Engineer: The target is 50S ribosomal protein L7 from the Terrabacteria group, possibly a single domain of it: MSKHVPERMCVACRRRRPKGELLRLLLTTAGVEIDPTGKKPGRGAYVCKDSPECWEEKKLRRFAKGQAKALSEALRAFFA

The starting antibody Fv, with heavy (H:) and light (L:) chains each numbered sequentially, is: VH: QVQLQESGAEVMKPGASVKISCKATGYKIEDYPMEWMKQRPGGGLEYIGEIHLYIGFIYYNEKFKGKATFTADTSSNTAYMQLSSLTSEDSAVYYCARGDHDDDYWGQGTTLTVSS VL: DIELTQSPATLSVTPGDSVSLSCRASQSISDVLHWYQQKSHEPPRLLIKYADTLESGIPSRFSGSGSGTDFTLSINSVETEDFGMYFCGQDFKYPTTFGGGTKLEIK

This is the structural model for those sequences.
Amino acid sequence: MSKHVPERMCVACRRRRPKGELLRLLLTTAGVEIDPTGKKPGRGAYVCKDSPECWEEKKLRRFAKGQAKALSEALRAFFA
Amino acid sequence: QVQLQESGAEVMKPGASVKISCKATGYKIEDYPMEWMKQRPGGGLEYIGEIHLYIGFIYYNEKFKGKATFTADTSSNTAYMQLSSLTSEDSAVYYCARGDHDDDYWGQGTTLTVSS
Amino acid sequence: DIELTQSPATLSVTPGDSVSLSCRASQSISDVLHWYQQKSHEPPRLLIKYADTLESGIPSRFSGSGSGTDFTLSINSVETEDFGMYFCGQDFKYPTTFGGGTKLEIK
């Protein structure tokens, strides 16, 4: 029997998806970090793992602001 | 098409509180961060902080912790900043701005005068 | 906090001159530096984003350059409507900070 899997909203496309289909991001005062294990403390945001359109700088700006370009590059590198 | 309309100028006494509104049209405020800035006479800009309704994140510049409080009402598409315990140092123009830098949208500014 | 130091504080020029305004960051901010123009009694207006990208609707006589800590706003052949205040701002790290401004005035 599968457990109910919590859903989260992708910050780029705004779709609600099972948490396992999303990569966790941390927004901190030091910047945005990728948290692939999901275990780091802090307030998390999420982005789709399987949708390169969600890694586009423009779609990340409303979340990451001036860090959106660096985040886009990091996500593309992470999933490369 | 996108506009940020701030509430009108305010004249307040020291020790009071004021709530400045920023009504957005042309987009939903939960979709983008909203930044707040202070500009005193002499022209310097200070960042007060920002609210990200979508992710439930609020950041206050350390200088303004305890002074400024951000709220929002999604049903009226309006962001608010409350300033408490007003002093003459709070006399300034206050701006709201959409914080994504993909497009440039600022409120017209709200002049606050704190006088005895 | 990341400090942005603008120089000069005031730049007096004749229309038609070409000018450069400097903004220096206290630590590397990559290309995450934005330039704003502000005229009296108006909100700031974005001119250049991410160091070198011209905002839509801004005349091509404006350009930006730099990366890391040293940034320049250039105006080729200043026009009378260009006089006013210019600020740089960074949002690479919290808190967002602004430079002190450069006043561009008629000589």

Analyst: Every structure and outcome here is a computed prediction, plausible but never measured.

Engineer: Good or bad for binding: L:Y94->V?

Analyst: Bad, by prediction. In CDR-L3, L:Y94 rests against target T29, and with valine the model finds no convincing way to dock. The short side chain probably cannot cover what the ring does.

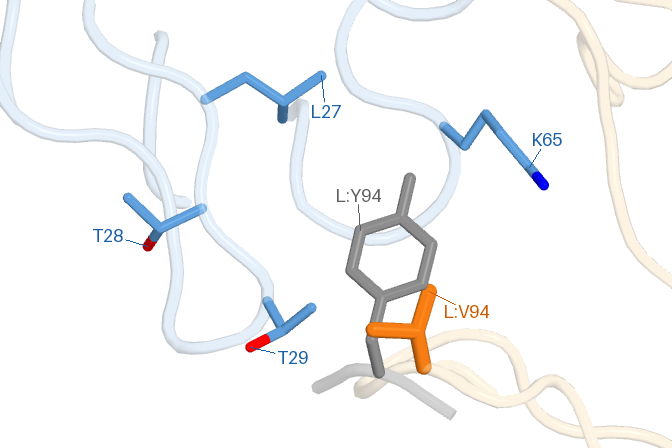
L:Y94->V near target T29 and K65, with the old side chain gray, the new one orange and target residues blue. Here and below, any dashes link polar atoms that lie close in one sampled model; only those that persist from model to model count as bonds in the text.

Engineer: With H:F57->L, does the binder become less sticky?

Analyst: Yes, it is predicted to be less sticky. H:F57 in CDR-H2 lies against target L27, and the leucine mutant has no reliable placement. Being hydrophobic is apparently not enough here.

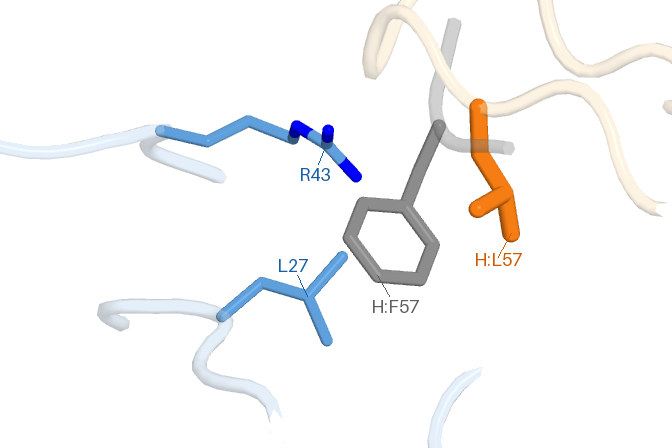
H:F57->L beside target L27 and R43.

Engineer: How does L:Y94->D fare against the baseline?

Analyst: It fares worse in the model. The tyrosine's contact with target T29 gives way to uncertain docking. Since a hydrophobic and a charged replacement both fall short, the large ring is probably what matters.

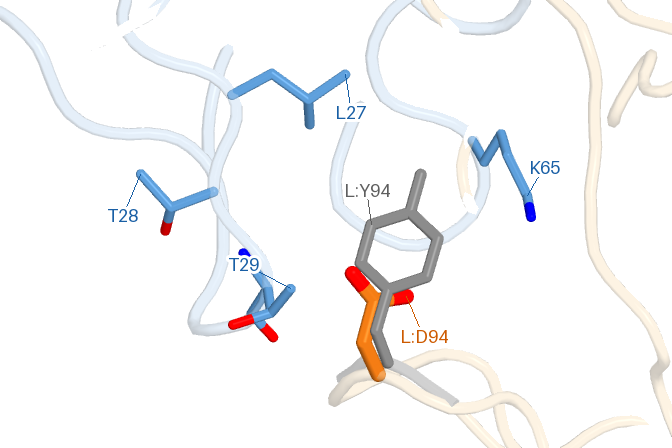
L:Y94->D laid onto the earlier pose, near target T29 and K65.

Engineer: With H:Y54->H, would binding suffer?

Analyst: No, it is expected to hold steady. H:Y54 in CDR-H2 touches target M9 and V11 and hydrogen-bonds to the M9 backbone. Histidine keeps only the packing against M9, so the rest seems dispensable. Without a gain, the baseline stays.

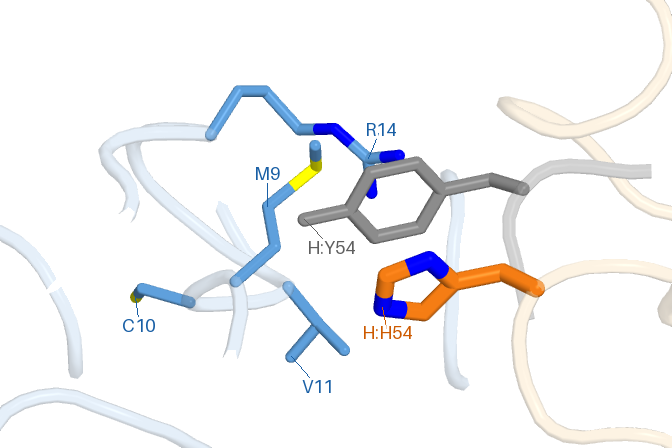
H:Y54->H with target M9 and V11.

Engineer: Judge H:D100->E: does binding drop?

Analyst: No, predicted binding stays level. H:D100 in CDR-H3 leans on target R61, while the longer glutamate only grazes it. That close fit probably contributes little, and aspartate stays.

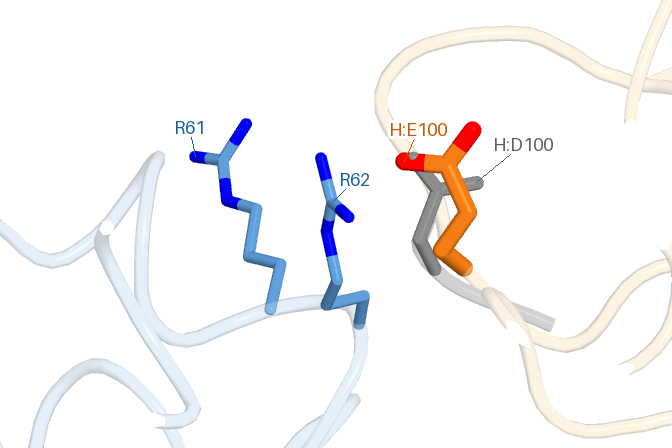
H:D100->E beside target R61 and R62.

Engineer: Would you expect H:F57->T to destabilise the complex?

Analyst: Yes, it is likely destabilised. With small, polar threonine replacing the ring against target L27, no dependable arrangement emerges. Together with the leucine mutant, this suggests a need for a broad aromatic face.

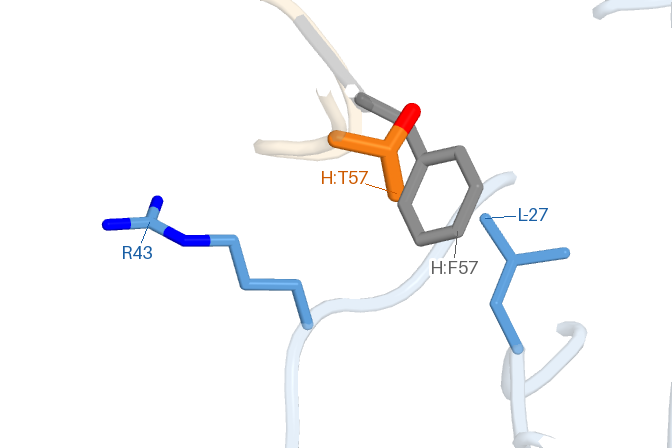
H:F57->T near target L27 and R43.

Engineer: Is L:K93->S good or bad for binding?

Analyst: Neither, by prediction. L:K93 in CDR-L3 has no lasting contact with the target, and serine merely brushes target Q67. The position seems peripheral, and the swap is not kept.

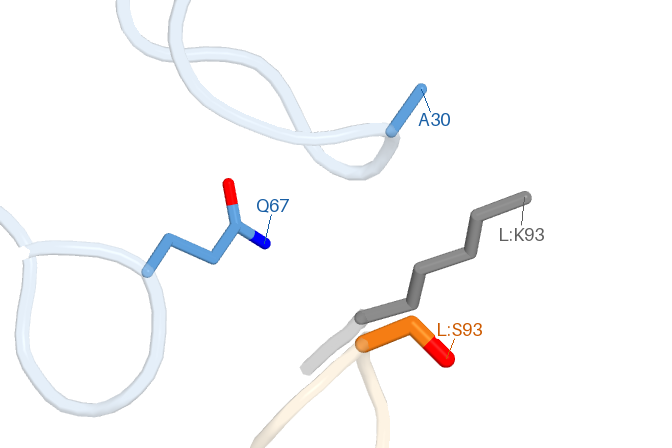
L:K93->S with target A30 and Q67.

Engineer: Does H:D31->S make the binder less sticky?

Analyst: Yes, the model expects a weaker hold. H:D31 in CDR-H1 forms a salt bridge with target R14, and the serine mutant cannot be placed with confidence. A neutral hydroxyl is probably a poor substitute for that charge.

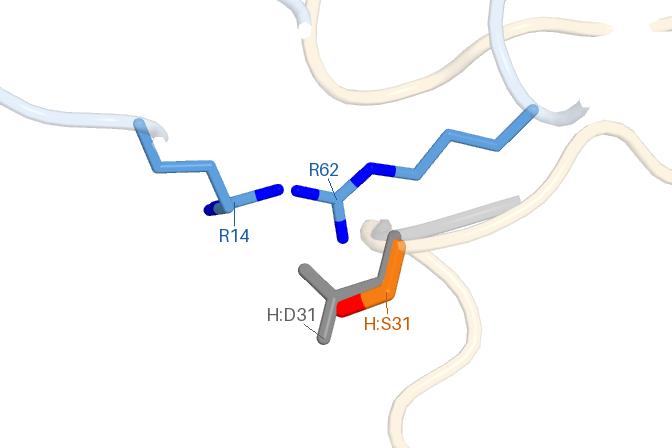
H:D31->S overlaid on the earlier pose, with target R14 and R62.

Engineer: How does H:E50->Y compare with the baseline?

Analyst: Its predicted binding is worse. H:E50 in CDR-H2 lies against target K65 and pairs with its charge. Tyrosine leaves the docking unresolved, plausibly because the lysine loses an acidic partner.

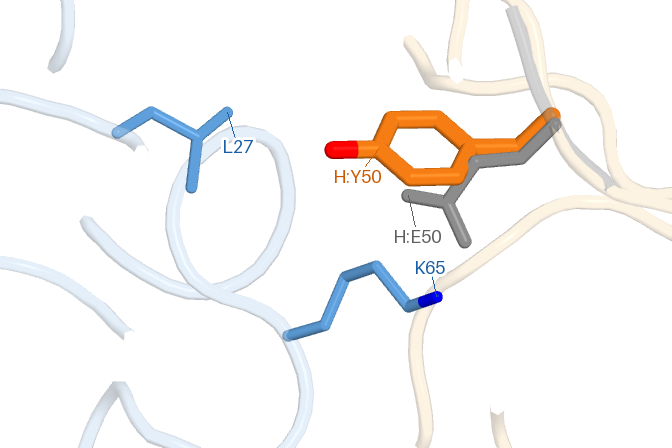
H:E50->Y laid onto the earlier pose, near target L27 and K65.

Engineer: Would binding suffer from H:P33->I?

Analyst: No, it is predicted to improve, and this becomes the baseline. Proline in CDR-H1 touches target R62 and K65. Isoleucine keeps only K65, but neighbouring H:Y32 gains a hydrogen bond to R62. Removing proline's rigid ring may let the loop settle more favourably.

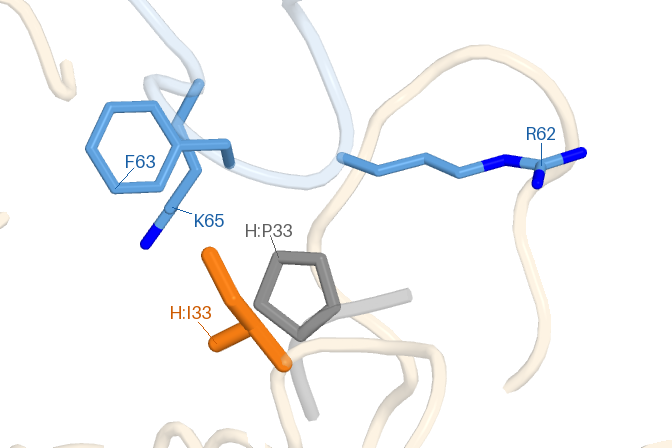
H:P33->I with target R62, F63 and K65.

Engineer: Judge L:D91->R: does binding drop?

Analyst: Yes, predicted binding drops steeply. In this baseline, L:D91 in CDR-L3 sits against target K65, and arginine yields no credible complex. A bulky positive group beside that lysine probably brings both repulsion and crowding.

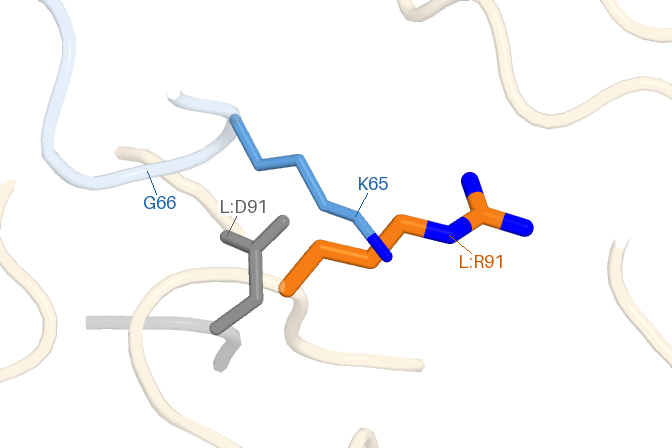
L:D91->R beside target K65 and G66.

Engineer: Would you expect H:E35->Y to destabilise the complex?

Analyst: No, stability likely stays the same. This CDR-H1 position trades a salt bridge with target K65 for hydrogen bonds to R62 and K65, and the binder shifts. L:D31 and L:D91 gain salt bridges to target R61 and R62 respectively, and H:F57 reaches T29. Meanwhile H:D31 loses target R14, and H:Y32 its bond to R62. The changes seem to cancel, so glutamate stays.

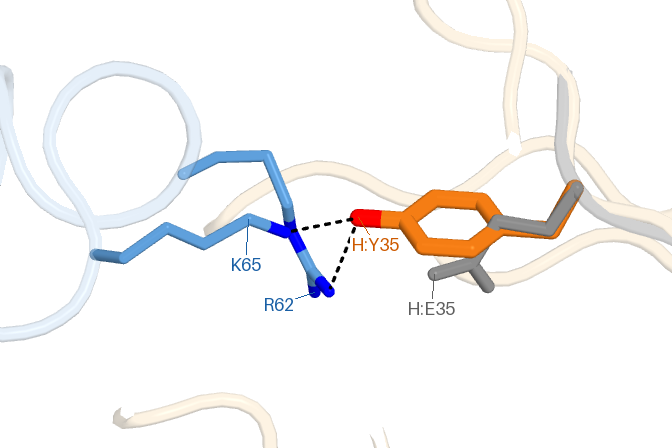
H:E35->Y with target R62 and K65, the old binder laid onto the new pose.

Engineer: Good or bad for binding: H:I55->D?

Analyst: Very bad, by prediction. H:I55 in CDR-H2 nestles against target A45 and F63, and aspartate leaves no trustworthy docking. Burying a charge by that nonpolar patch is probably costly.

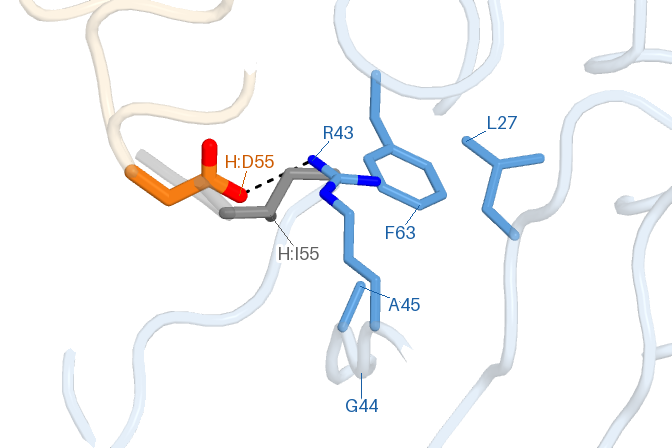
H:I55->D near target R43, A45 and F63.

Engineer: With H:I55->N, does the binder become less sticky?

Analyst: No, it is predicted to be much stickier, making this the new baseline. The position leaves target A45 and F63 to lie against R43, hydrogen-bonding to it through its own backbone, and also bonds to the backbone of target G44. As the binder shifts, the backbones of H:E30 and H:D31 bond to target R16 and R14 respectively, and H:D31 meets M9. Lost are H:D31's packing and salt bridge with R14, and H:Y32's bond to R62. Asparagine is about aspartate's size, but it is neutral and can donate hydrogen bonds, which may explain their opposite outcomes.

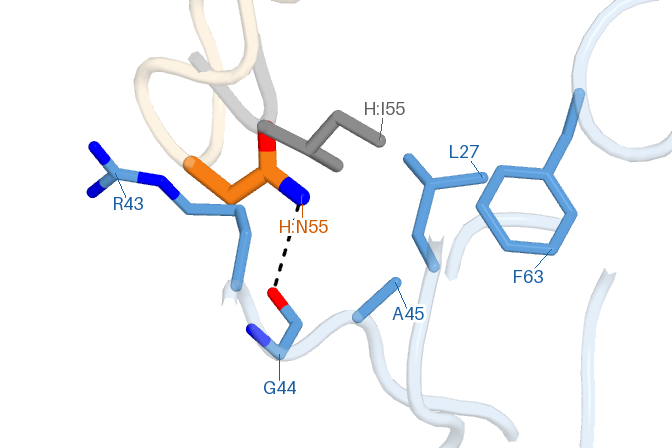
H:I55->N with target R43, G44, A45 and F63.

Engineer: How does H:E50->I fare against that baseline?

Analyst: Far worse, in the model. H:E50 now bridges to target R62 and K65, whereas isoleucine scarcely reaches K65. H:E35 switches its salt bridge from R62 to K65, H:D100 replaces H:H101 against R62, and H:F57 meets target T29, while H:E30 loses R16. As with tyrosine here, the missing negative charge is the likely problem.

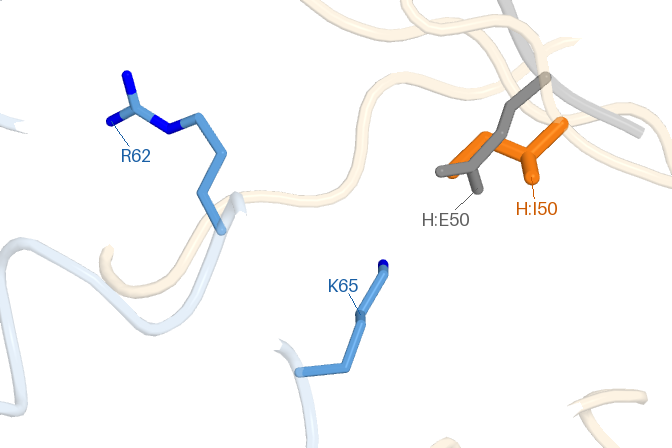
H:E50->I beside target R62 and K65.

Engineer: With L:V32->Y, would binding suffer?

Analyst: No, it is expected to improve, so the swap is kept. In the baseline, this CDR-L1 valine makes no consistent contact. Tyrosine stretches across target R61, K65 and G66 and hydrogen-bonds to the K65 backbone. The added reach apparently outweighs H:H101 losing its contact with target R62.

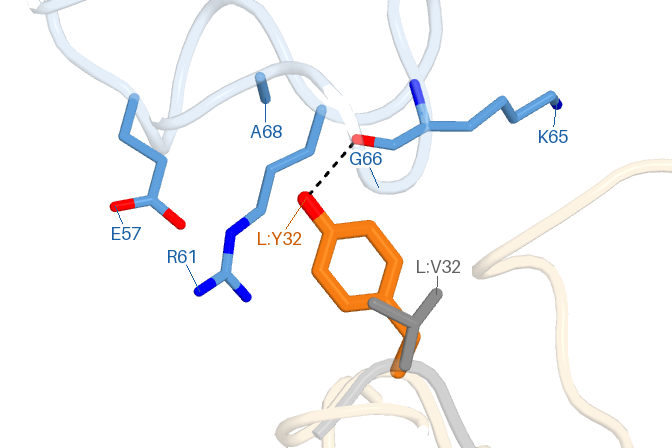
L:V32->Y with target R61, K65 and G66.

Engineer: Which design comes out best overall?

Analyst: The one carrying H:P33->I + H:I55->N + L:V32->Y, predicted to bind far better than the start, with a confidently modelled interface: VH: QVQLQESGAEVMKPGASVKISCKATGYKIEDYIMEWMKQRPGGGLEYIGEIHLYNGFIYYNEKFKGKATFTADTSSNTAYMQLSSLTSEDSAVYYCARGDHDDDYWGQGTTLTVSS VL: DIELTQSPATLSVTPGDSVSLSCRASQSISDYLHWYQQKSHEPPRLLIKYADTLESGIPSRFSGSGSGTDFTLSINSVETEDFGMYFCGQDFKYPTTFGGGTKLEIK

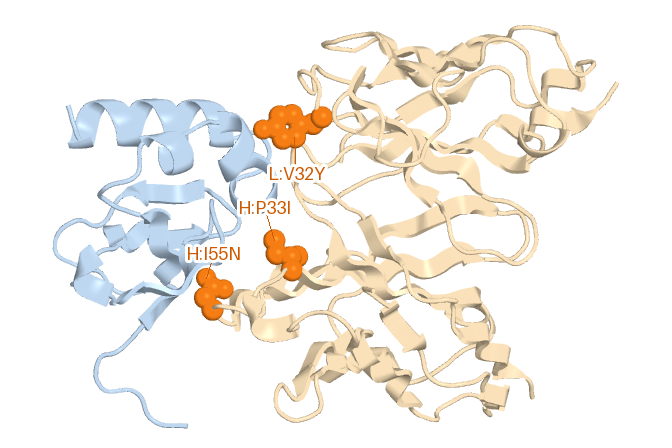
The whole final complex, with the target pale blue, the binder pale orange and side chains that differ from the start as orange spheres.

Engineer: So what does this target want from a binder?

Analyst: The predictions favor acids facing its basic side chains. In the final model, H:E50 pairs with target K65, H:D31 with R16, H:E35 with R62, H:D100 with R14 and L:D31 with R61. The case for an acid is strongest at H:E50 and also holds at H:D31, while H:E35 tolerates tyrosine in an earlier baseline.

They also favor aromatic rings: H:F57 over target L27 to T29, L:Y94 now against K65, and L:Y32 across R61, K65 and G66. H:N55 offers a neutral amide beside target R43 and G44, and isoleucine is preferred to proline at heavy position 33.

The swaps to avoid are those that remove the rings at H:F57 or L:Y94, neutralise H:D31 or H:E50, or put arginine at light position 91. Even on this positively charged target, an added acid can cost predicted binding, as aspartate does at heavy position 55 and light position 94.